The target is peptidase M22 glycoprotease from Treponema.

Target sequence: MKSLAIDSASPCMVIAAKNGNEKATLSLDIGMKQSQRILPAIDDILAQVGLKPADLDYMALCEGPGTFTGLRLAFSALKAIELSCGKPIYGIPSLEAYAFPFRDFGGTVVSVIDAKKDQFFAAAYENGTCVLEAEDTTAEKIAAFLGRRGTKSLVVGPDAALFSEKIREADGALDIISFSSQPNPTDALFTIAENLIEQKKEPLKDYDGPVYLRKSEAELALDAK

Starting binder sequence: DIEFDFDPEAENIDLKTFYYYYFVYKALAEEKGLSFDFDRFFDKFIEFLEENGYDDLIEELER

This is the structural model for those sequences.
């Protein structure tokens, strides 16, 4: 299949294009310039595999949780291609996409994103099956959960190093390994999206947007009324 | 060089609108055998936003 995938749920944006067995991947960790740089980056990565936006069969992205700015950039870029070229978009939960490459680990894969305010967006998987649904929580609560599982744990995601530091402070006896390298979930995005297509799942609709696990301050104020 | 004609009657111009025009004019330039220059496109779109009072989007794009 002919595909474009974006992860911008973290500050380091990863973009990949696939044309059958040909793949190209790039990452951009350029701070504030990402809003304008995403455009030529998409064209360049598509060109590496002999594609234009109109040639695509589908697009995929990490749909959230993640940074507000990063998710907004990725959604806006792919929605623009959908509008101009009529190509479908598939949204994949960010934490699932980060965990997927490690599904054969044999213990508990903990996928994490820094949620700020000493909290994390976290999910956990064993043998590819979700054992902890994505939530906005603390290292202490995750440490308690992992203690009850009693398995070796692999921490993954863009903030794996920070989370591992916090969870060792909470429970130094836990058997934890950290995969702290920059994640590249784009192969997971392609695989999960193509499974959704095979299952005849519907693509994102016009009203679908990023998944946010933490309410904004304005939303919290309204809820308190 | 391709000429950019942004709709002054458009409402609710946002980041998606900027990306949409990029892909449309990039494809059109290729179809017509004209050159497409990103910096010229960007500068022209910023002028259009200034003329129509989209200060918040200008800040976002120039950030």
């Amino acid at each position: 299949m002919k595909s474009l995938a974006i992860d911008s749920a973290s500050p380091c944006m990863v973009i990949a294009a696939k044309n059958g067995n040909e793949k190209a991947t790039l990452s951009l960790d350029i701070g504030m310039k990402q809003s304008q740089r995403i455009l030529p980056a998409i064209d360049d990565i598509l060109a590496q595999v002999g594609l234009k936006p109109a040639d695509l069969d589908y697009m995929a992205l990490c749909e959230g949780p993640g940074t507000f700015t990063g998710l907004r950039l990725a959604f806006s870029a792919l929605k623009a291609i959908e509008l101009s070229c009529g190509k479908p978009i598939y949204g994949i939960p960010s934490l699932e996409a980060y965990a997927f490459p490690f599904r054969d680990f044999g213990g508990t894969v903990v996928s994490v994103i820094d949620a700020k305010k000493d909290q994390f967006f976290a999910a956990a998987y064993e043998n590819g099956t979700c054992v902890l649904e994505a939530e906005d929580t603390t290292a202490e609560k995750i440490a308690a959960f992992l203690g009850r599982r009693g398995t070796k744990s692999l921490v993954v995601g863009p903030d794996a190093a920070l989370f591992s530091e916090k969870i060792r402070e909470a429970d130094g006896a836990l058997d934890i390994i950290s995969f702290s390298s920059q994640p590249n979930p784009t192969d997971a995005l392609f695989t999960i999206a193509e499974n959704l297509i095979e299952q005849k799942k519907e693509p994102l609709k016009d009203y679908d947007g990023p998944v946010y696990l933490r309410k904004s301050e304005a939303e919290l104020a309204l809820d308190a009324k | 060089d391709i000429e950019f004609d942004f709709d002054p009657e458009a409402e609710n111009i946002d980041l998606k609108t900027f990306y949409y025009y990029y892909f449309v004019y990039k494809a059109l330039a290729e179809e017509k055998g004209l050159s497409f220059d990103f910096d010229r496109f960007f500068d022209k779109f910023i002028e259009f936003l200034e003329e129509n009072g989209y200060d918040d989007l200008i800040e976002e794009l120039e950030r």

Nothing here has been measured: every structure and every effect on binding is a computed prediction.

Trial 1. Does L28K in the binder's first helix raise, lower or preserve predicted binding?

Result: It raises it. Neither Leu28 nor Lys28 makes steady contact with the target, and binder Phe23 even loses its packing against target Ala80, so the contacts do not explain the gain. L28K joins the baseline, the best design so far.

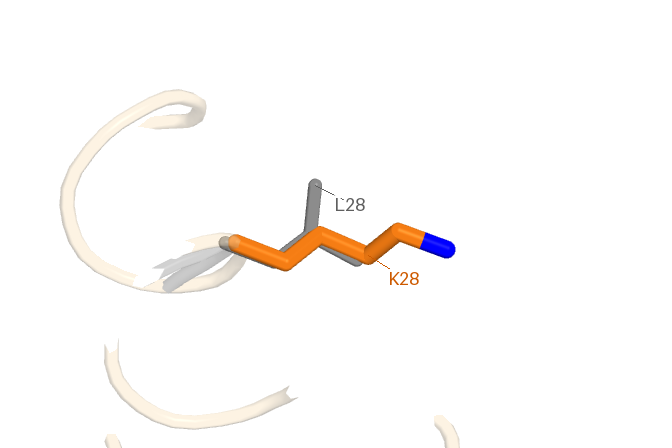
L28K, with no target residue near enough to draw; in close-ups the old side chain is gray, the new one orange and target residues blue. The close-ups each come from a single predicted structure, whose polar contacts are dashed; a bond that most other predictions lack is treated as absent in the text.

Trial 2. What would you expect from R63N, at the binder's C-terminus?

Result: Expect roughly unchanged binding. Arg63 packs against target Met32, whereas the shorter Asn63 only grazes Met32 and Lys33. That packing seems to be worth little, and the baseline keeps arginine.

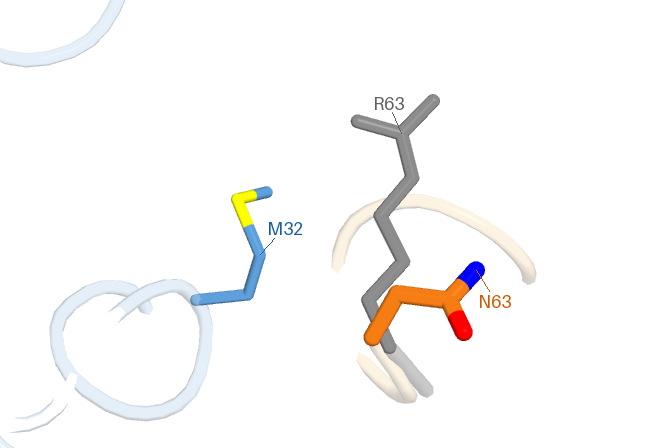
R63N with target Met32.

Trial 3. Weaker or stronger: the binder with F38E in its second helix?

Result: Predicted weaker. Phe38 only brushes target Gln36 and Leu39, yet with glutamate the binder has no reliable placement on the target. The ring may support the binder's own fold or shelter the edge of the interface, jobs that suit a charged group poorly. Phe38 stays.

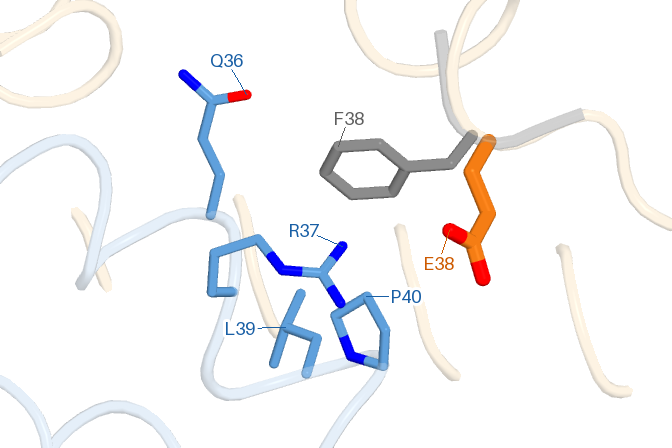
F38E with target Gln36, Arg37, Leu39 and Pro40.

Trial 4. In which direction does F18K, in the first helix, shift predicted affinity?

Result: Downward. Phe18 rests against target Leu39, and the lysine variant cannot be positioned with confidence. A leucine surface probably needs a nonpolar cover, which a flexible, charged side chain supplies poorly. The mutation is dropped.

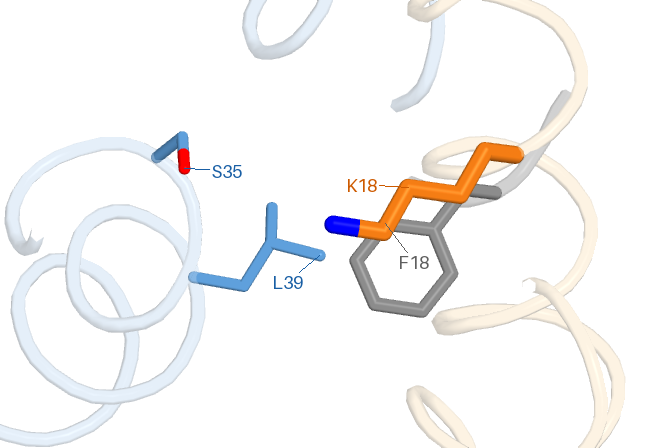
F18K with target Ser35 and Leu39.

Trial 5. Would Y20L, also in the first helix, count as affinity maturation?

Result: No, it sharply erodes predicted affinity. Tyr20 packs against target Leu83 and Ser84, while the leucine variant yields no trustworthy binding arrangement. Since leucine is hydrophobic too, the reach or flat shape of the ring may be what matters. Tyr20 stays.

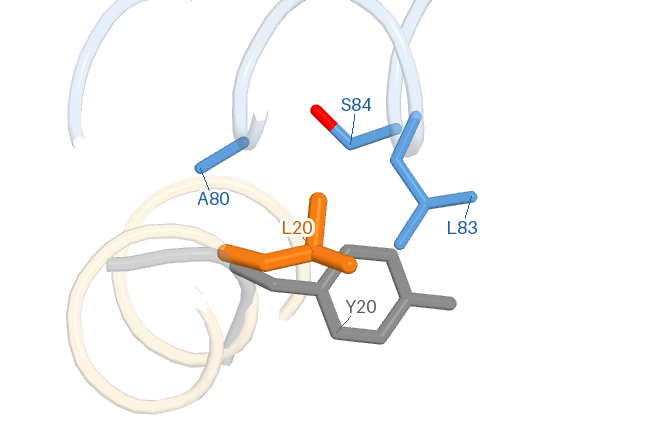
Y20L with target Ala80, Leu83 and Ser84, the variant overlaid on the earlier design's pose.

Trial 6. Would a binder with K16I in its first helix bind less well than the baseline?

Result: No, it is predicted to bind better. Lys16 lies against target Ser76, Lys79 and Ala80, and Ile16 keeps the Ser76 and Lys79 contacts. Elsewhere, binder Phe23 regains target Ala80, and binder Arg63 forms a backbone-to-backbone hydrogen bond with target Lys33.

Isoleucine plausibly offers a firm, nonpolar surface to the hydrocarbon stem of Lys79 without bringing another positive charge near it. K16I is carried forward.

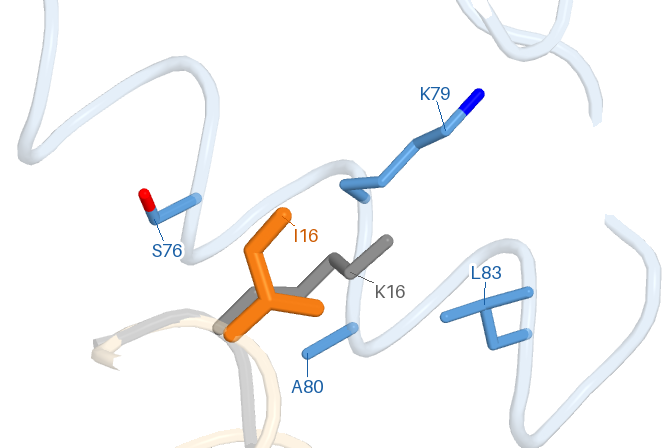
K16I with target Ser76, Lys79, Ala80 and Leu83.

Trial 7. Does L34E, in a binder loop, raise, lower or preserve predicted binding?

Result: It lowers it greatly. Neither side chain has a lasting contact with the target, although the backbone bond from binder Arg63 to target Lys33 disappears. The cause may be indirect: Leu34 could help hold the binder's helices together. The baseline keeps it.

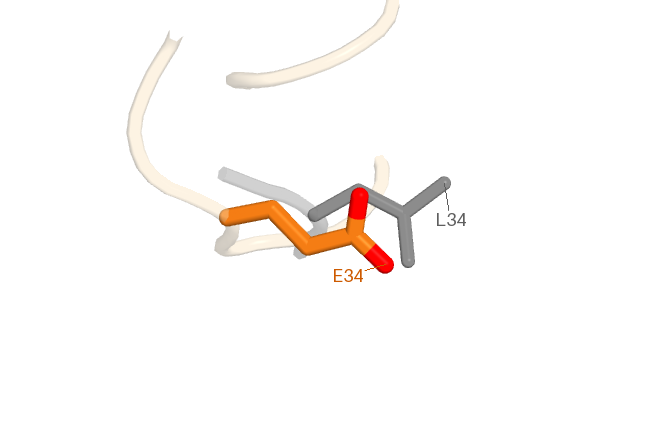
L34E, with no target residue near enough to draw.

Trial 8. What would you expect from E30K in the first helix?

Result: Expect much weaker binding. Glu30 packs against target Lys52 and forms a salt bridge with it. Lys30 still packs there but sets a positive charge beside another, and binder Arg63 loses its backbone bond to target Lys33. Turning attraction into repulsion is the likely cost, and Glu30 stays.

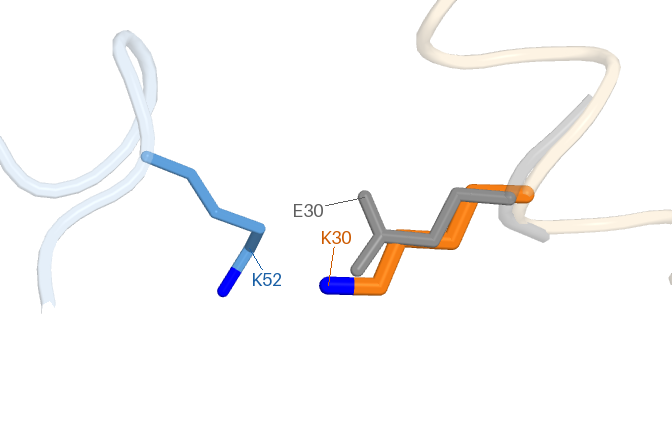
E30K with target Lys52.

Trial 9. Weaker or stronger: the binder with I16D?

Result: Predicted far weaker. Asp16 gives up isoleucine's packing on target Ser76 and Lys79 for a hydrogen bond to Ser76, and forms no salt bridge with Lys79. Other contacts shift too. Binder Phe38 gains target Leu39 and Pro40, and binder Arg63 swaps its Lys33 bond for packing on Met32, while binder Leu15 and Phe23 lose target Leu73 and Ile42, respectively.

An opposite charge is evidently not enough here, and the hydrogen bond probably cannot repay the cost of partly burying a carboxylate. Ile16 stays.

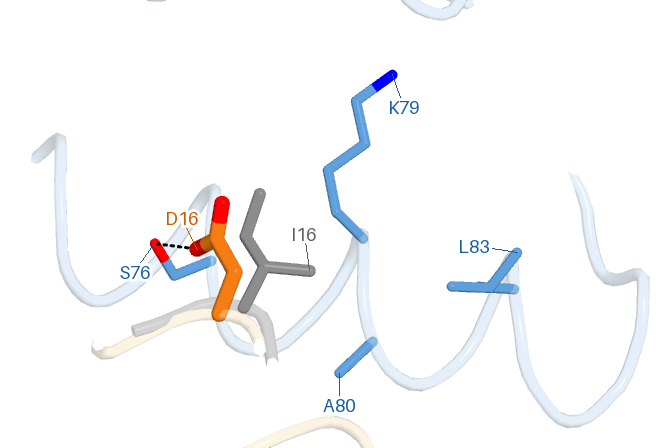
I16D with target Ser76, Lys79, Ala80 and Leu83.

Trial 10. In which direction does Y19M, in the first helix, shift predicted affinity?

Result: Upward. Tyr19 hydrogen-bonds to the backbone of target Ser35 and packs against Ser35, Ile38, Leu39, Ser76 and Ala77. Met19 gives up the hydrogen bond and Ile38 but keeps the rest, and binder Leu15 loses target Leu73.

The lost contacts do not account for a gain. Perhaps slender, flexible methionine settles between the target's helices more easily than a rigid ring. Y19M enters the baseline.

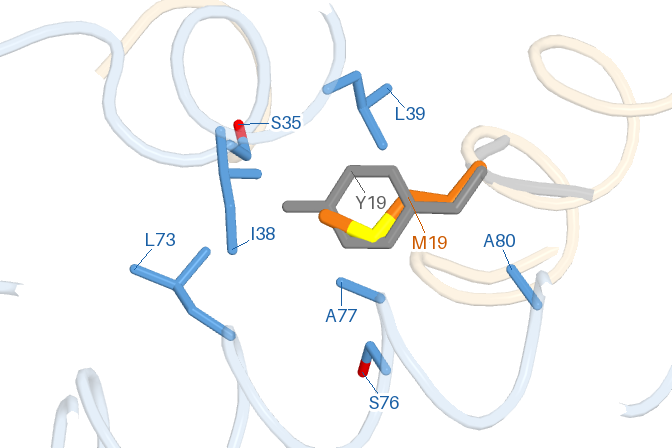
Y19M with target Ser35, Ile38, Leu39, Leu73, Ser76, Ala77 and Ala80.

Trial 11. Would R63N count as affinity maturation on this baseline?

Result: No, predicted affinity stays about flat. Arg63 and Asn63 make the same hydrogen bond to target Lys33. It joins backbone to backbone, which is probably why the side chain matters so little. Arginine is kept.

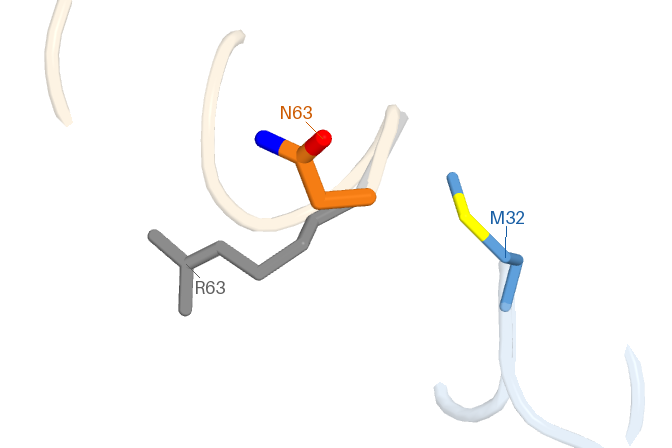
R63N with target Met32.

Trial 12. With Met19 now in place, would the L34E variant bind less well than the baseline?

Result: Yes, less well, according to the prediction. Position 34 again has no steady contact with the target, but this time binder Glu30 loses its salt bridge to target Lys52. A setback on both backgrounds fits a structural role for Leu34, without proving one. Leucine stays.

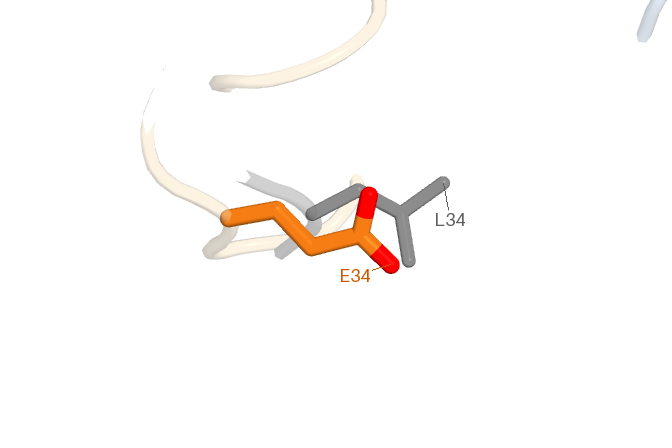
L34E, with the old binder overlaid on the new pose and no target residue near enough to draw.

Trial 13. Does I16S raise, lower or preserve predicted binding?

Result: It lowers it. Ser16 still touches target Ser76 but no longer reaches Lys79. Binder Leu15 picks up target Leu73 and binder Tyr20 picks up Ala80, without making up the loss. Isoleucine has outperformed lysine, aspartate and serine, which suggests that this site prefers nonpolar bulk, and it is retained.

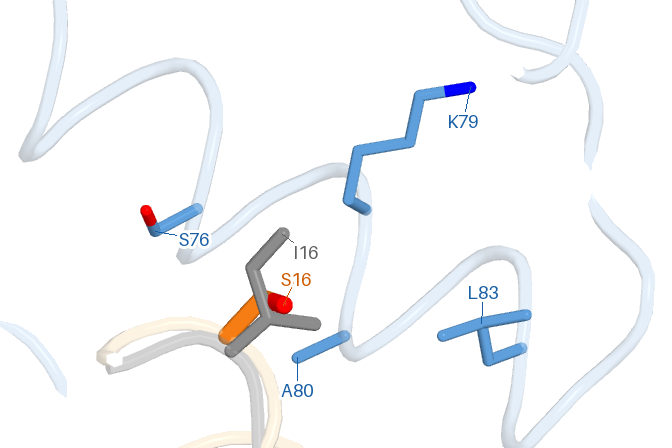
I16S with target Ser76, Lys79, Ala80 and Leu83.

Trial 14. What would you expect from D39E in the binder's second helix?

Result: Expect much the same binding. Neither Asp39 nor Glu39 engages the target steadily, and the swap keeps the charge while adding only a methylene group. The baseline is unchanged.

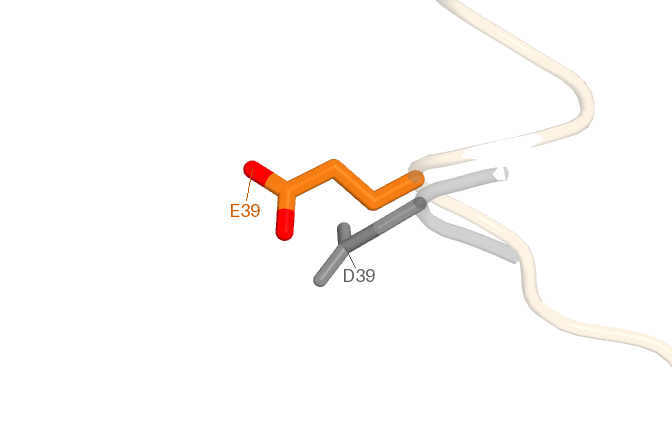
D39E, with no target residue near enough to draw.

Trial 15. Weaker or stronger: the binder with E11P, in the loop before its first helix?

Result: Neither, by prediction. Glu11 and Pro11 both lack a steady target contact. Proline restricts the backbone, but this loop appears to tolerate it. The mutation is not kept.

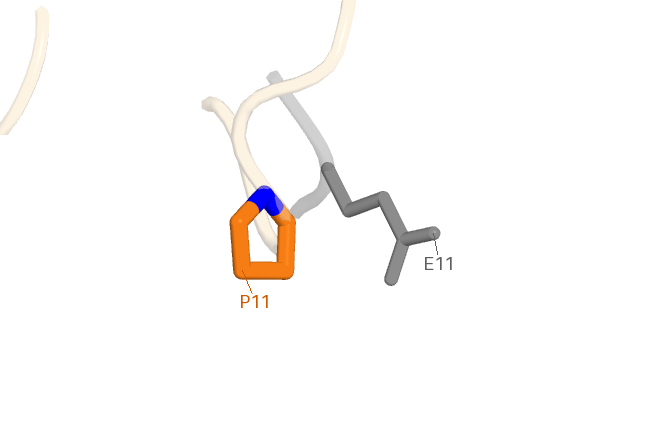
E11P, with no target residue near enough to draw.

Trial 16. In which direction does F23W, in the first helix, shift predicted affinity?

Result: Downward. Phe23 sits among target Leu39, Ile42, Pro53, Ala80 and Ile81. Trp23 keeps all of these and adds Asp43, but binder Leu15 loses its packing on target Arg72. Phenylalanine may already fill this hydrophobic pocket, so that a larger ring nudges the helix out of place. Phe23 stays.

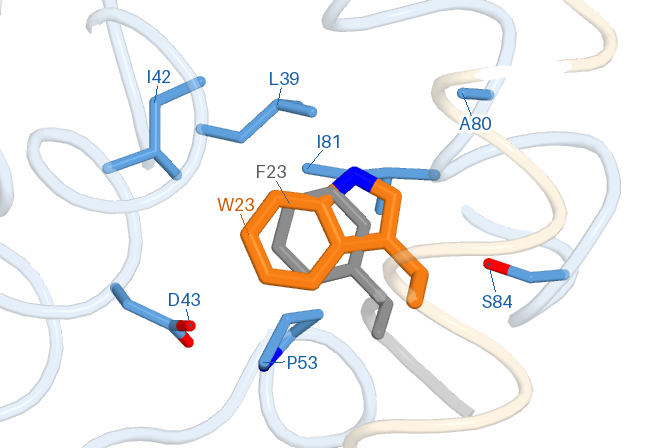
F23W with target Leu39, Ile42, Asp43, Pro53, Ala80, Ile81 and Ser84.

Trial 17. Would F4L, in the binder's N-terminal loop, count as affinity maturation?

Result: No, computed affinity is about level. Neither Phe4 nor Leu4 holds a contact with the target, and leucine may serve any internal packing role equally well. The baseline keeps phenylalanine.

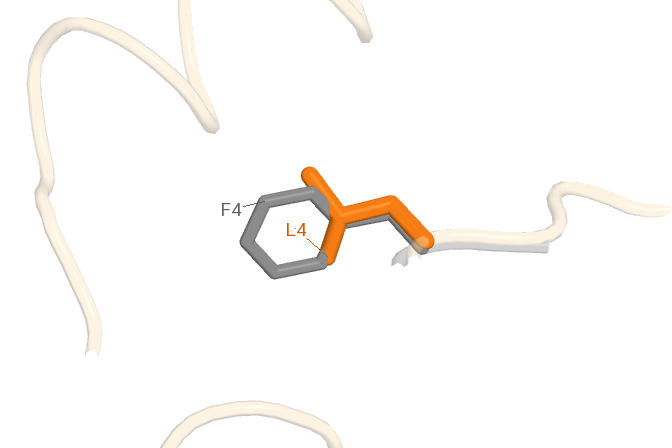
F4L, with no target residue near enough to draw.

Trial 18. Would a binder with Y22K in its first helix bind less well than the baseline?

Result: Yes, it is predicted to bind far less well. Tyr22 packs against target Leu39 and Asp43 and hydrogen-bonds to Asp43. Lysine could in principle pair with that aspartate, but the variant has no dependable placement on the target. The ring's cover over Leu39 and its well-placed hydroxyl are probably hard to replace, and Tyr22 stays.

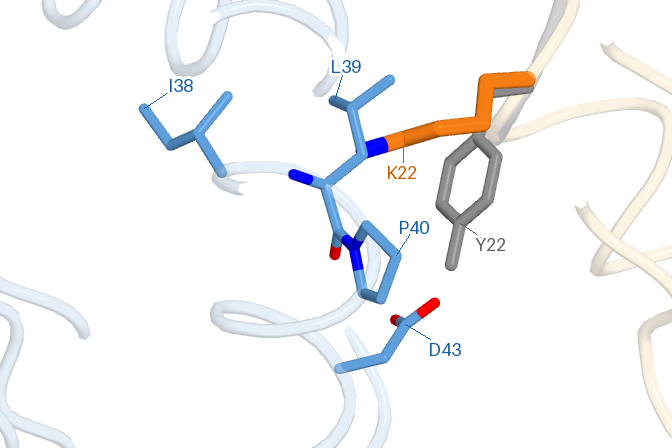
Y22K with target Ile38, Leu39, Pro40 and Asp43, the variant overlaid on the earlier design's pose.

The best design overall carries K16I/Y19M/L28K. It is predicted to bind far better than the starting binder, through a confidently modelled interface.

Final binder sequence: DIEFDFDPEAENIDLITFMYYYFVYKAKAEEKGLSFDFDRFFDKFIEFLEENGYDDLIEELER

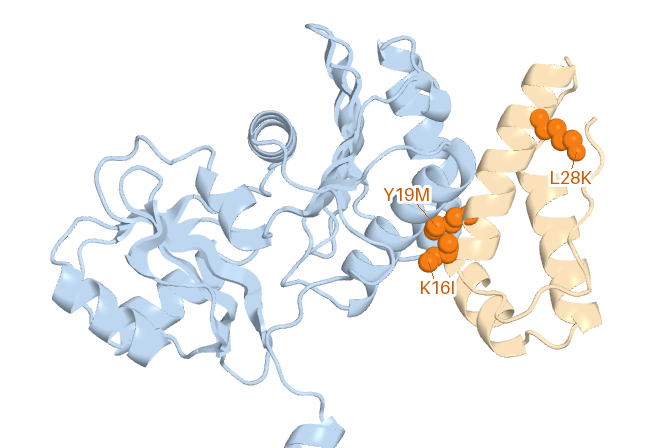
The final complex, with the target pale blue, the binder pale orange and the side chains that differ from the start as orange spheres.

What, then, does this target want from a binder? The predictions favor a helix that lays nonpolar side chains against the target's helices around Leu39 and from Ser76 to Ser84. On the binder, that means isoleucine at 16 against Ser76 and Lys79, flexible methionine at 19, and phenylalanine at 23 in the hydrophobic pocket. Aromatic rings flank them: Phe18 and Tyr22 over target Leu39, and Tyr20 against target Leu83 and Ser84.

Polar partners complete the interface. Binder Tyr22 hydrogen-bonds to target Asp43, and binder Glu30 supplies a negative charge for target Lys52. The salt bridges from binder Lys26 to target Asp43 and from binder Glu60 to target Arg72 are present in the final model but were not tested by mutation. Away from the interface, lysine is favored over leucine at binder position 28, for reasons the contacts do not reveal.

The predictions argue against lysine at binder positions 18, 22 and 30, a short polar side chain at 16, leucine at 20 and tryptophan at 23. They also disfavor glutamate in place of Leu34 or Phe38, even though these residues make little or no contact with the target.